Mutations in a nanobody modelled against a DUF1499 domain-containing protein

The target is a DUF1499 domain-containing protein from Planctomycetia, and the sequence used may be a single domain of it.

Target sequence: MNTLLASCPDKPNCVSSQATRAEQAMPPLHFSGDHPQALEAVVTLLSSMPRVKLVERQANSLHFTFTSLVLRFVDDVEFAIAPDTQLLHFRSASRLGYSDLGANRKRMTMLCEQLCQQGIFTLAPAPQTS

The site spans helices, strands and loops. On the target, L45, S48, A103, K106, R107, M110, L111 and Q114 are helical, F66, S68 and R72 lie in strands, and M49, P50, R51, L69, V70 and L71 lie in loops. The binder is a nanobody (VHH) of 119 residues, numbered sequentially and not by an antibody scheme.

Starting nanobody: QVQLQESGGGLVQAGGSLRLSCAASGTNFALQAMGWYRQAPGKQREWVAGIDYDEETAYADFVKGRFTISRDNAKNTVFLQMNSLKPEDTAVYYCNREAESSLEDLGPWGKGTQVTVSS

This is the structural model for those sequences.
């Protein structure tokens, strides 16, 4: 069991590549190259986005905040790479409220698509228990 | 470098409609928040509407219910459908990325597109 990132709470406003519930689960990304290169690609892409702050960077993990356009709700978006793997795991969750009307999943879907366009990331199979 | 080209303005009678288009060139359009702005003669440029990368929208109070912002990421284009136009809507309309705190943080502006609403 991978425990790189906090589990999603029992709320629909969280998605994670390590979640087992269908409504919260998304597949992680495979990447080629070394871990620092993969993390730097994430930093470069997200730092170009509006209302995104890199709030913490560690050797194998990143933590960003995203702030919504109008009401300034803050969502946490985190990435991590387990040692000895080529998988980029992620979690996107709202700090407040219960429902995000699909915002966290839509954001992560778009980010994953943009990362895959860079050529070193590809979609991996969903993390099923097996 | 982003380049912005607005179009679709013109002269219209009060109550009429116009659809503005903004062609944007540059990297990462699909992940940017975009906005429409306007400037009447002698006035400061003001925000009209915004659309986030995930198509969440927001509108200034003075235009809610009459205007609709939308985007087509495949064409790097943002639209503003303007209905029920009033003479007070007369201005040059501009697009840009969404401003986080100040319009002065935005990069170069396009030439804009003139909207003139006659009574």
């Amino acid at each position: 069991m991978n425990t790189l990132l906090a589990s999603c709470p029992d709320k629909p406003n969280c998605v994670s590549s390590q979640a087992t519930r269908a409504e919260q689960a998304m597949p992680p990304l495979h990447f080629s190259g070394d871990h620092p290169q993969a993390l730097e690609a994430v930093v470069t892409l997200l730092s170009s986005m509006p209302r995104v702050k890199l709030v913490e960077r560690q050797a194998n993990s990143l933590h960003f905040t995203f702030t919504s356009l109008v009401l300034r709700f803050v969502d946490d978006v985190e990435f991590a790479i387990a040692p000895d793997t080529q998988l980029l795991h992620f979690r996107s969750a709202s700090r407040l409220g219960y429902s995000d009307l699909g915002a966290n999943r839509k954001r992560m879907t778009m980010l994953c698509e943009q990362l895959c366009q860079q050529g070193i990331f590809t979609l991996a199979p969903a993390p099923q228990t097996s | 470098q982003v380049q912005l080209q607005e179009s679709g303005g013109g002269l219209v009678q009060a109550g009429g409609s116009l659809r503005l288009s903004c062609a944007a060139s540059g990297t990462n359009f699909a992940l940017q928040a975009m906005g429409w702005y306007r400037q009447a003669p002698g006035k400061q440029r003001e925000w009209v509407a915004g659309i986030d990368y995930d198509e969440e929208t927001a509108y200034a109070d003075f235009v809610k219910g009459r205007f609709t912002i939308s985007r087509d990421n495949a064409k790097n284009t943002v639209f503003l459908q303007m209905n029920s136009l009033k003479p007070e809507d007369t201005a040059v309309y501009y697009c840009n990325r969404e401003a986080e705190s100040s319009l002065e943080d935005l990069g170069p502006w396009g030439k804009g597109t003139q909207v003139t609403v006659s009574s």

All structures are computed, and each change in binding reflects how a structure prediction model scores the interface, not a measurement. Each mutant is built on and compared with the reference, the best design so far. The first reference is the starting nanobody, which the model cannot place on the target with confidence.

Mutant 1. The mutation Y to I at position 53, in CDR2, underperforms in silico. It trades an aromatic ring and its hydroxyl for a smaller, branched hydrocarbon. Neither design has a reliable placement, so no particular lost contact accounts for the drop. Y53 stays.

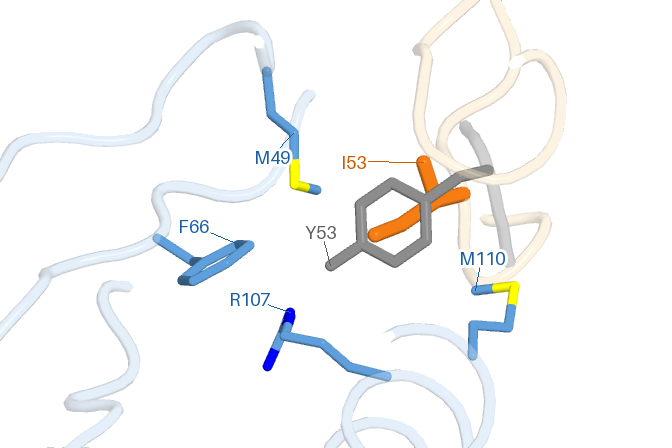
Y to I at binder position 53 with target M49, F66, R107 and M110, showing the old side chain in gray, the new one in orange and target residues in blue. In every panel, a dashed line is a polar contact in that particular model; the discussion ignores those that don't recur across predictions.

Mutant 2. With A to K at position 33, in CDR1, predicted binding is weaker. A methyl group becomes a long, positively charged side chain. Either size or charge could be responsible, but the binding mode is uncertain before and after, and the mutation is dropped.

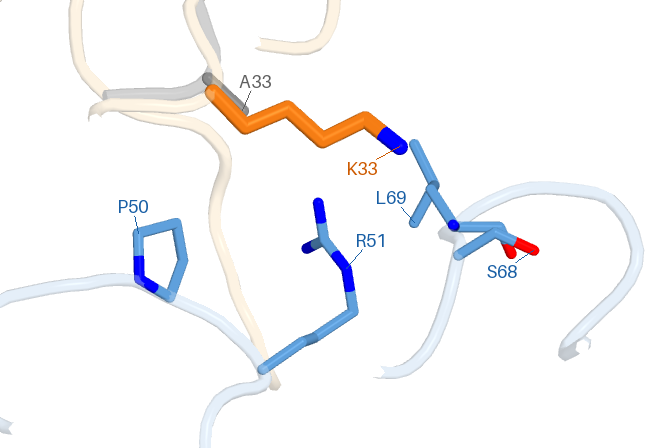
A to K at binder position 33, with target P50, R51, S68 and L69.

Mutant 3. The mutation A to W at position 33 is inferior by the score, and the complex remains poorly defined. Tryptophan is neutral whereas lysine is charged, so their shared bulk is the simpler explanation for both results. The reference keeps A33.

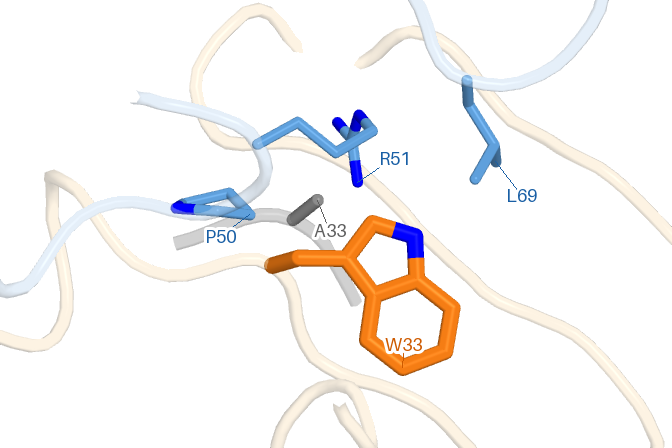
A to W at binder position 33, with target P50, R51 and L69.

Mutant 4. For D to G at position 52, in CDR2, the predicted effect is negative. Glycine removes a carboxylate and loosens the backbone. With no dependable model of either complex, these effects cannot be separated. D52 is retained.

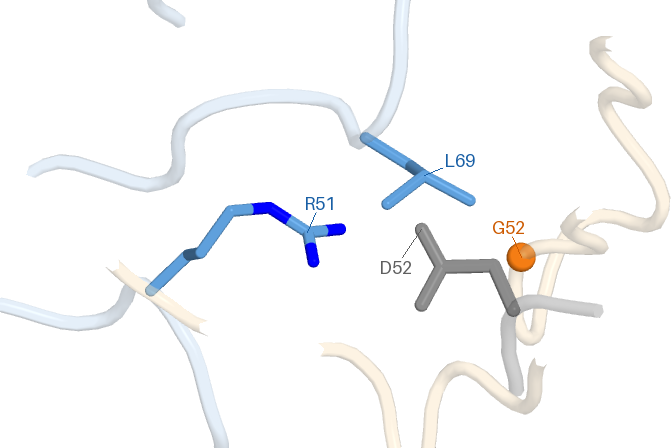
D to G at binder position 52, with target R51 and L69.

Mutant 5. The mutation N to I at position 28, in CDR1, outperforms the reference in silico. The nanobody now adopts a defined position, with I28 grazing the target's L45 and Q114. A nonpolar side chain plausibly suits the edge of this partly hydrophobic helical surface better than an amide, although so light a contact may not explain the whole gain. This mutant becomes the reference.

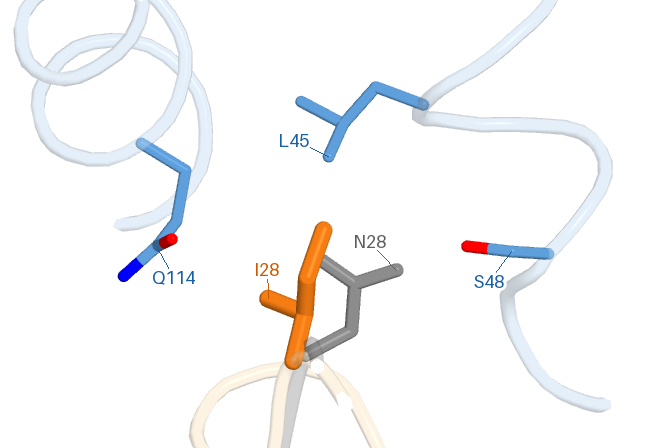
N to I at binder position 28, with target L45, S48 and Q114.

Mutant 6. With Q to F at position 32, in CDR1, predicted binding is much weaker. In the reference, Q32 forms a hydrogen bond to the backbone of the target's S48. Phenylalanine cannot make that bond, and the mutant has no reliable placement. In this background the ring apparently fails to compensate, and Q32 stays.

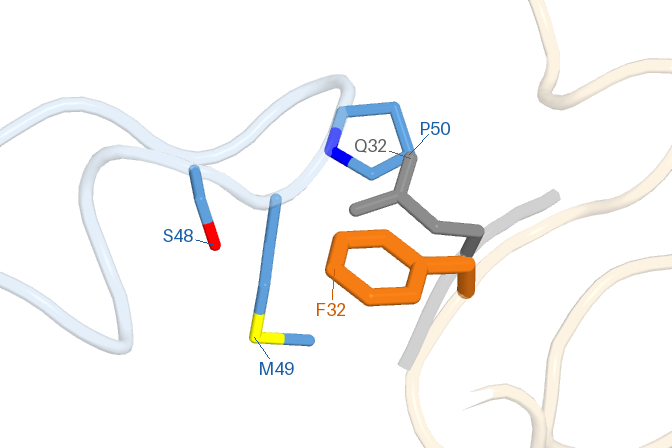
Q to F at binder position 32, with target S48, M49 and P50.

Mutant 7. The mutation S to V at position 102, in CDR3, is far inferior by the score. S102 has no persistent contact with the target, yet replacing it leaves the binding mode uncertain. The contacts do not explain this, though an indirect effect on loop shape is possible. The reference is unchanged.

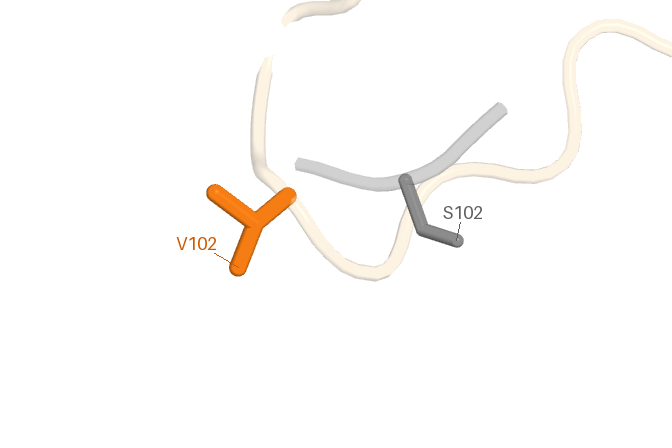
S to V at binder position 102, with no target residue near enough to draw.

Mutant 8. For E to L at position 98, in CDR3, the predicted effect is positive. Both side chains rest against the target's L69, but leucine does so without bringing a charge to a hydrophobic neighbour. The binder's E100 also gains a salt bridge with the target's R51. The benefit may come from the better chemical match, the new ion pair or both. L98 joins I28 in the reference.

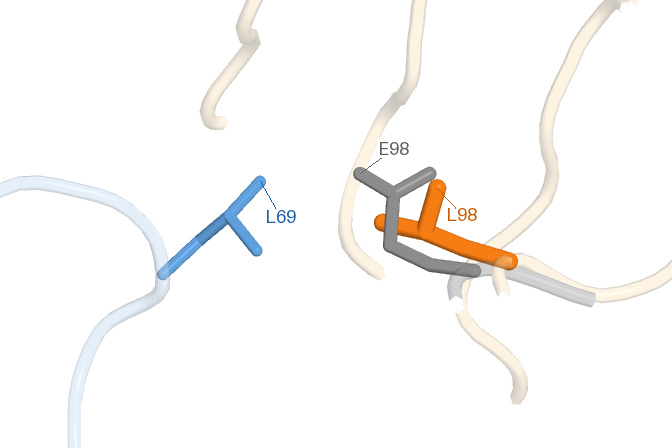
E to L at binder position 98, with target L69.

Mutant 9. Three CDR2 mutations, D to G at position 52, D to Y at position 54 and E to Y at position 56, together underperform by a wide margin in silico. In the reference, D52 forms a salt bridge with the target's R51 and lies against its L69, while D54 has a backbone hydrogen bond to the target's K106. E56 packs against the target's L69 and V70 and hydrogen bonds to their backbone. The mutant can no longer be placed confidently. Stripping acidic groups from a loop that faces basic residues is a likely cause, as is the added bulk, but no single mutation can be blamed. None is kept.

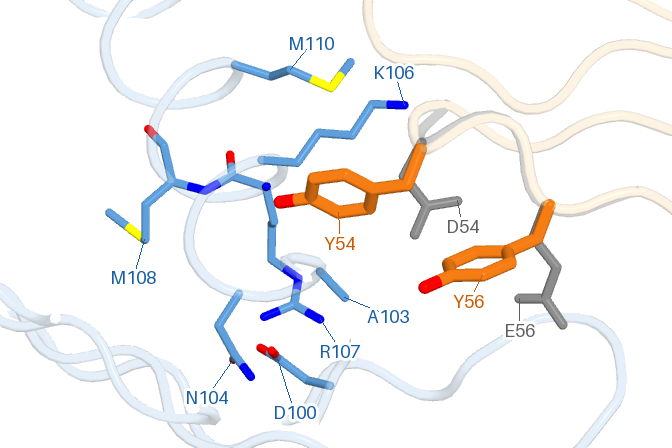
E to Y at binder position 56 and D to Y at position 54, laid onto the earlier design's pose, with target residues including A103, K106, R107 and M110.

Mutant 10. With A to G at position 99, in CDR3, predicted binding is weaker. Neither residue contacts the target consistently, but the neighbouring binder residue E100 loses its packing against the target's R51. Extra backbone freedom may unsettle the loop in this background. A99 stays.

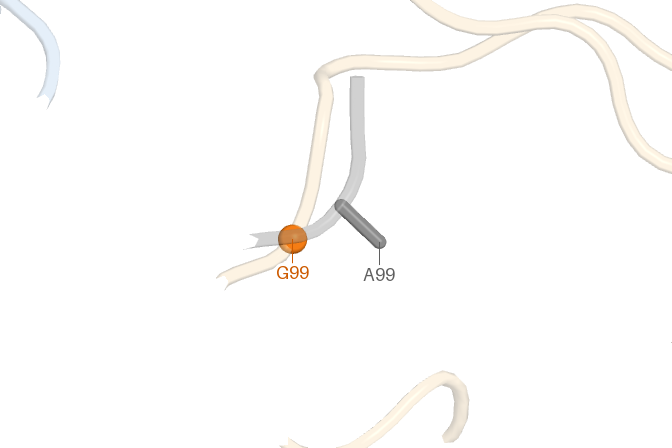
A to G at binder position 99, with no target residue near enough to draw.

Mutant 11. The mutation A to V at position 33, in CDR1, has a large negative predicted effect. A33 sits against the target's P50, and with valine the defined binding mode disappears. Lysine, tryptophan and now the much smaller valine all fare worse than alanine, which suggests little spare room here. The mutation is dropped.

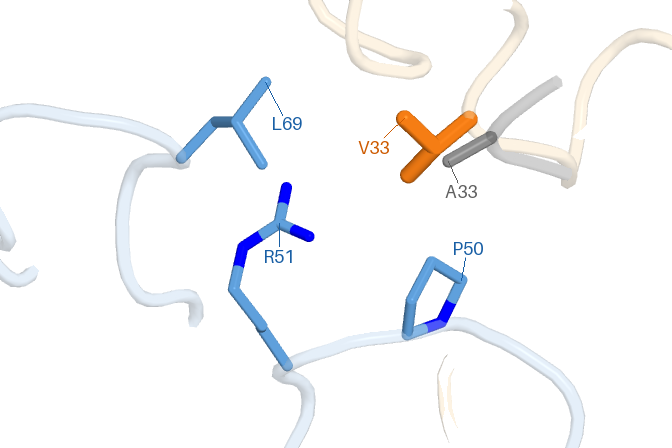
A to V at binder position 33, with target P50, R51 and L69.

Mutant 12. With S to T at position 101, in CDR3, predicted binding is essentially unchanged. Neither side chain engages the target steadily, so the added methyl appears to have nothing to help or hinder. The reference keeps S101.

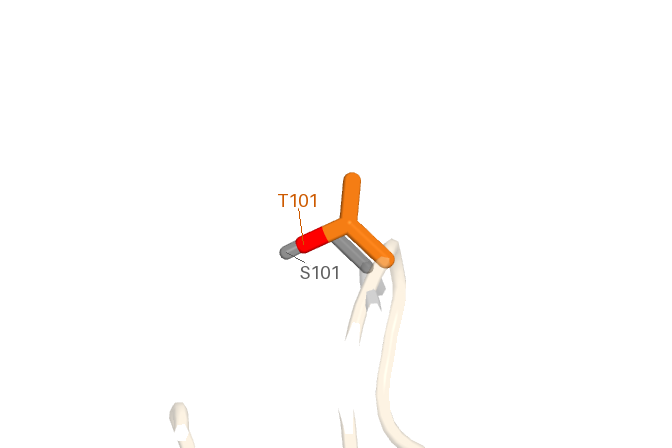
S to T at binder position 101, with no target residue near enough to draw.

Mutant 13. The combination of L to I at position 31 in CDR1, E to G at position 55 in CDR2 and L to P at position 98 in CDR3 is far inferior by the score. In the reference, L31 nestles among the target's L45, M49, M110, L111 and Q114. E55 forms a salt bridge with the target's K106, and L98 meets its L69. The mutant has no dependable placement. Isoleucine branches closer to the backbone and may fit the hydrophobic patch poorly, glycine cannot form the ion pair, and proline restricts the loop. Their separate effects are unknown, and all are discarded.

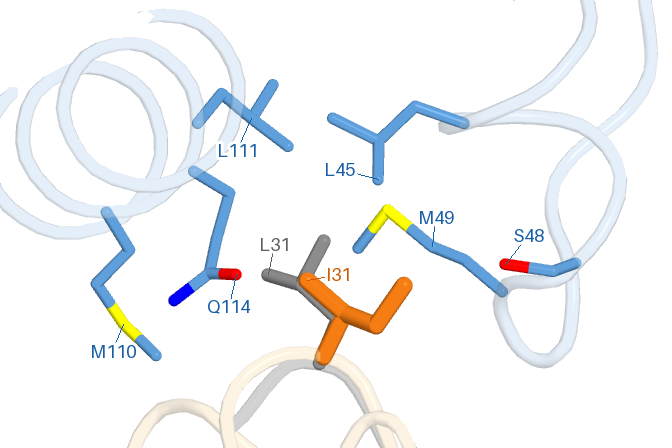
L to I at binder position 31, laid onto the earlier design's pose, with target L45, S48, M49, M110, L111 and Q114.

Mutant 14. Together, Q to F at position 32 in CDR1, A to G at position 99 and S to V at position 102, both in CDR3, outperform the reference in silico. F32 gives up glutamine's hydrogen bond to the target's S48 and packs against its P50. Positions 99 and 102 previously had no steady contact, but G99 now makes a backbone hydrogen bond to the target's R51 and V102 rests on its L69. Elsewhere, the binder's A30 meets the target's M110, and its E100 gains a salt bridge and a backbone hydrogen bond with the target's R72. In exchange, the binder's L31 loses the target's L111 and Q114, and its E55 loses the salt bridge to K106. Each mutation was unfavorable alone, so the gain appears to depend on context. Glycine may let CDR3 settle into an arrangement in which the new hydrophobic side chains find partners. L98, absent when F32 and V102 were tried singly, may also contribute. All three mutations enter the reference.

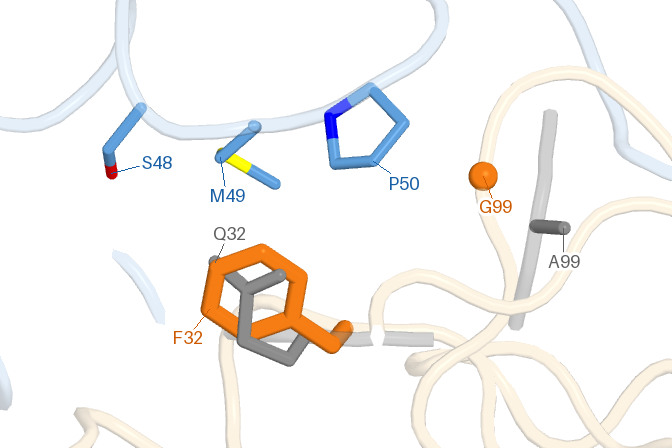
Q to F at binder position 32 and A to G at position 99, with target S48, M49 and P50.

Mutant 15. With F to L at position 32 in CDR1, plus E to Y at position 100 and L to V at position 106 in CDR3, predicted binding is much weaker. In the reference, F32 lies against the target's P50, which the binder's L106 only brushes. E100 packs against the target's R51 and holds its R72 through a salt bridge and a backbone hydrogen bond. The mutant's position is uncertain. Losing an acid beside these arginines is a plausible cause, but the smaller side chains at positions 32 and 106 may also matter. The reference stands.

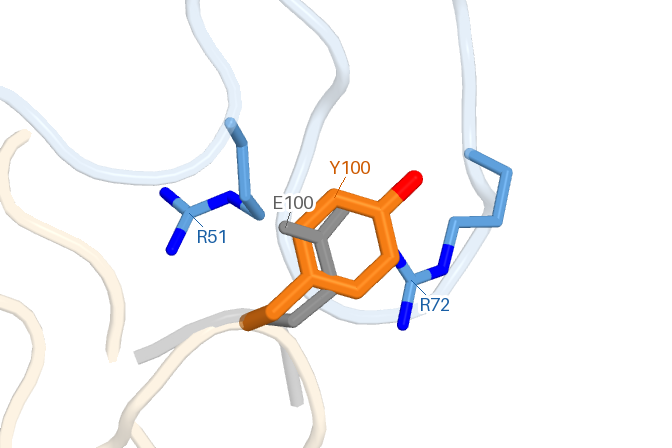
E to Y at binder position 100, with target R51 and R72.

Mutant 16. The mutation S to T at position 101, in CDR3, now in the updated reference, has a neutral predicted effect. S101 grazes the target's L69, and threonine grazes both L69 and R72. The binder's E56 gains a hydrogen bond to the backbone of the target's V70, and its A58 packs against that residue. These additions bring no clear benefit, and S101 stays.

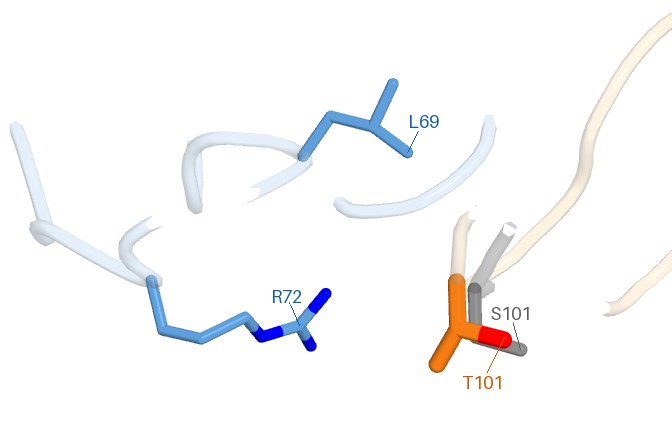
S to T at binder position 101, with target L69 and R72.

Mutant 17. The mutation A to N at position 30, in CDR1, underperforms greatly in silico. A30 packs against the target's M110, whereas asparagine only skims M110 and Q114. The binder's E56 gains a hydrogen bond to the backbone of the target's V70, but this does not offset the loss. A larger, polar amide probably suits the methionine surface less well than a methyl group does. A30 is retained.

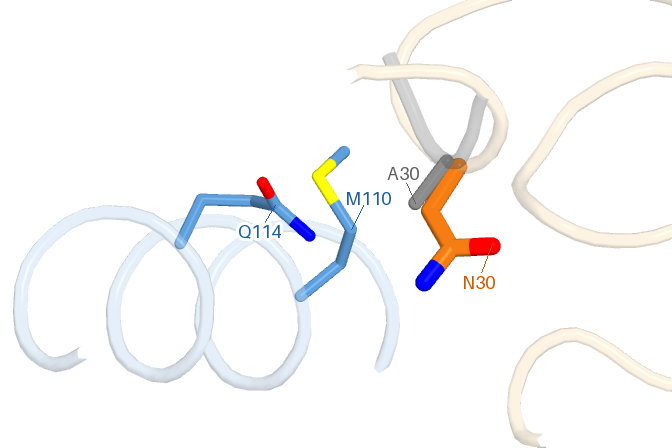
A to N at binder position 30, with target M110 and Q114.

The best design overall is mutant 14, which carries I28, F32, L98, G99 and V102. It is far superior to the starting nanobody by the score, and its interface is modelled with confidence.

Final nanobody: QVQLQESGGGLVQAGGSLRLSCAASGTIFALFAMGWYRQAPGKQREWVAGIDYDEETAYADFVKGRFTISRDNAKNTVFLQMNSLKPEDTAVYYCNRLGESVLEDLGPWGKGTQVTVSS

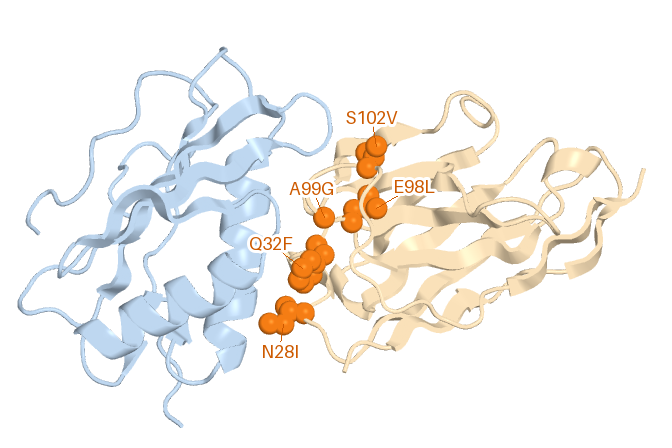
The whole final complex, with the target in pale blue, the binder in pale orange and side chains that differ from the start as orange spheres.

The predictions favor a nonpolar CDR1 against this target. Isoleucine at position 28 meets the target's Q114, alanine at 30 its M110, and leucine at 31 its L45, M49 and M110. Phenylalanine at 32 covers the target's P50, and position 33, beside its L69 in the final model, does best as alanine. In CDR2, tyrosine at 53 packs against the target's M49, F66, R107 and M110 and hydrogen bonds to R107.

Around the target's R51 to R72 surface, the models favor acids and hydrophobic packing together. The binder's D52 pairs with R51 and its E100 with R72, while its E56 hydrogen bonds to the backbone of L69 and lies against V70. In CDR3, glycine at 99 bonds through the backbone to the target's R51, and valine at 102 rests on its L69. Leucine is preferred to glutamate at 98, although it is not among the final contacts, and position 101 accepts serine or threonine.

The predictions argue against enlarging position 33, placing asparagine at 30, replacing Y53 with isoleucine or removing the acid at 52. The acids at 56 and 100 are also best kept, though they were only changed in combinations. F32, G99 and V102 are favored as a set alongside L98, since each was predicted to weaken binding when introduced alone.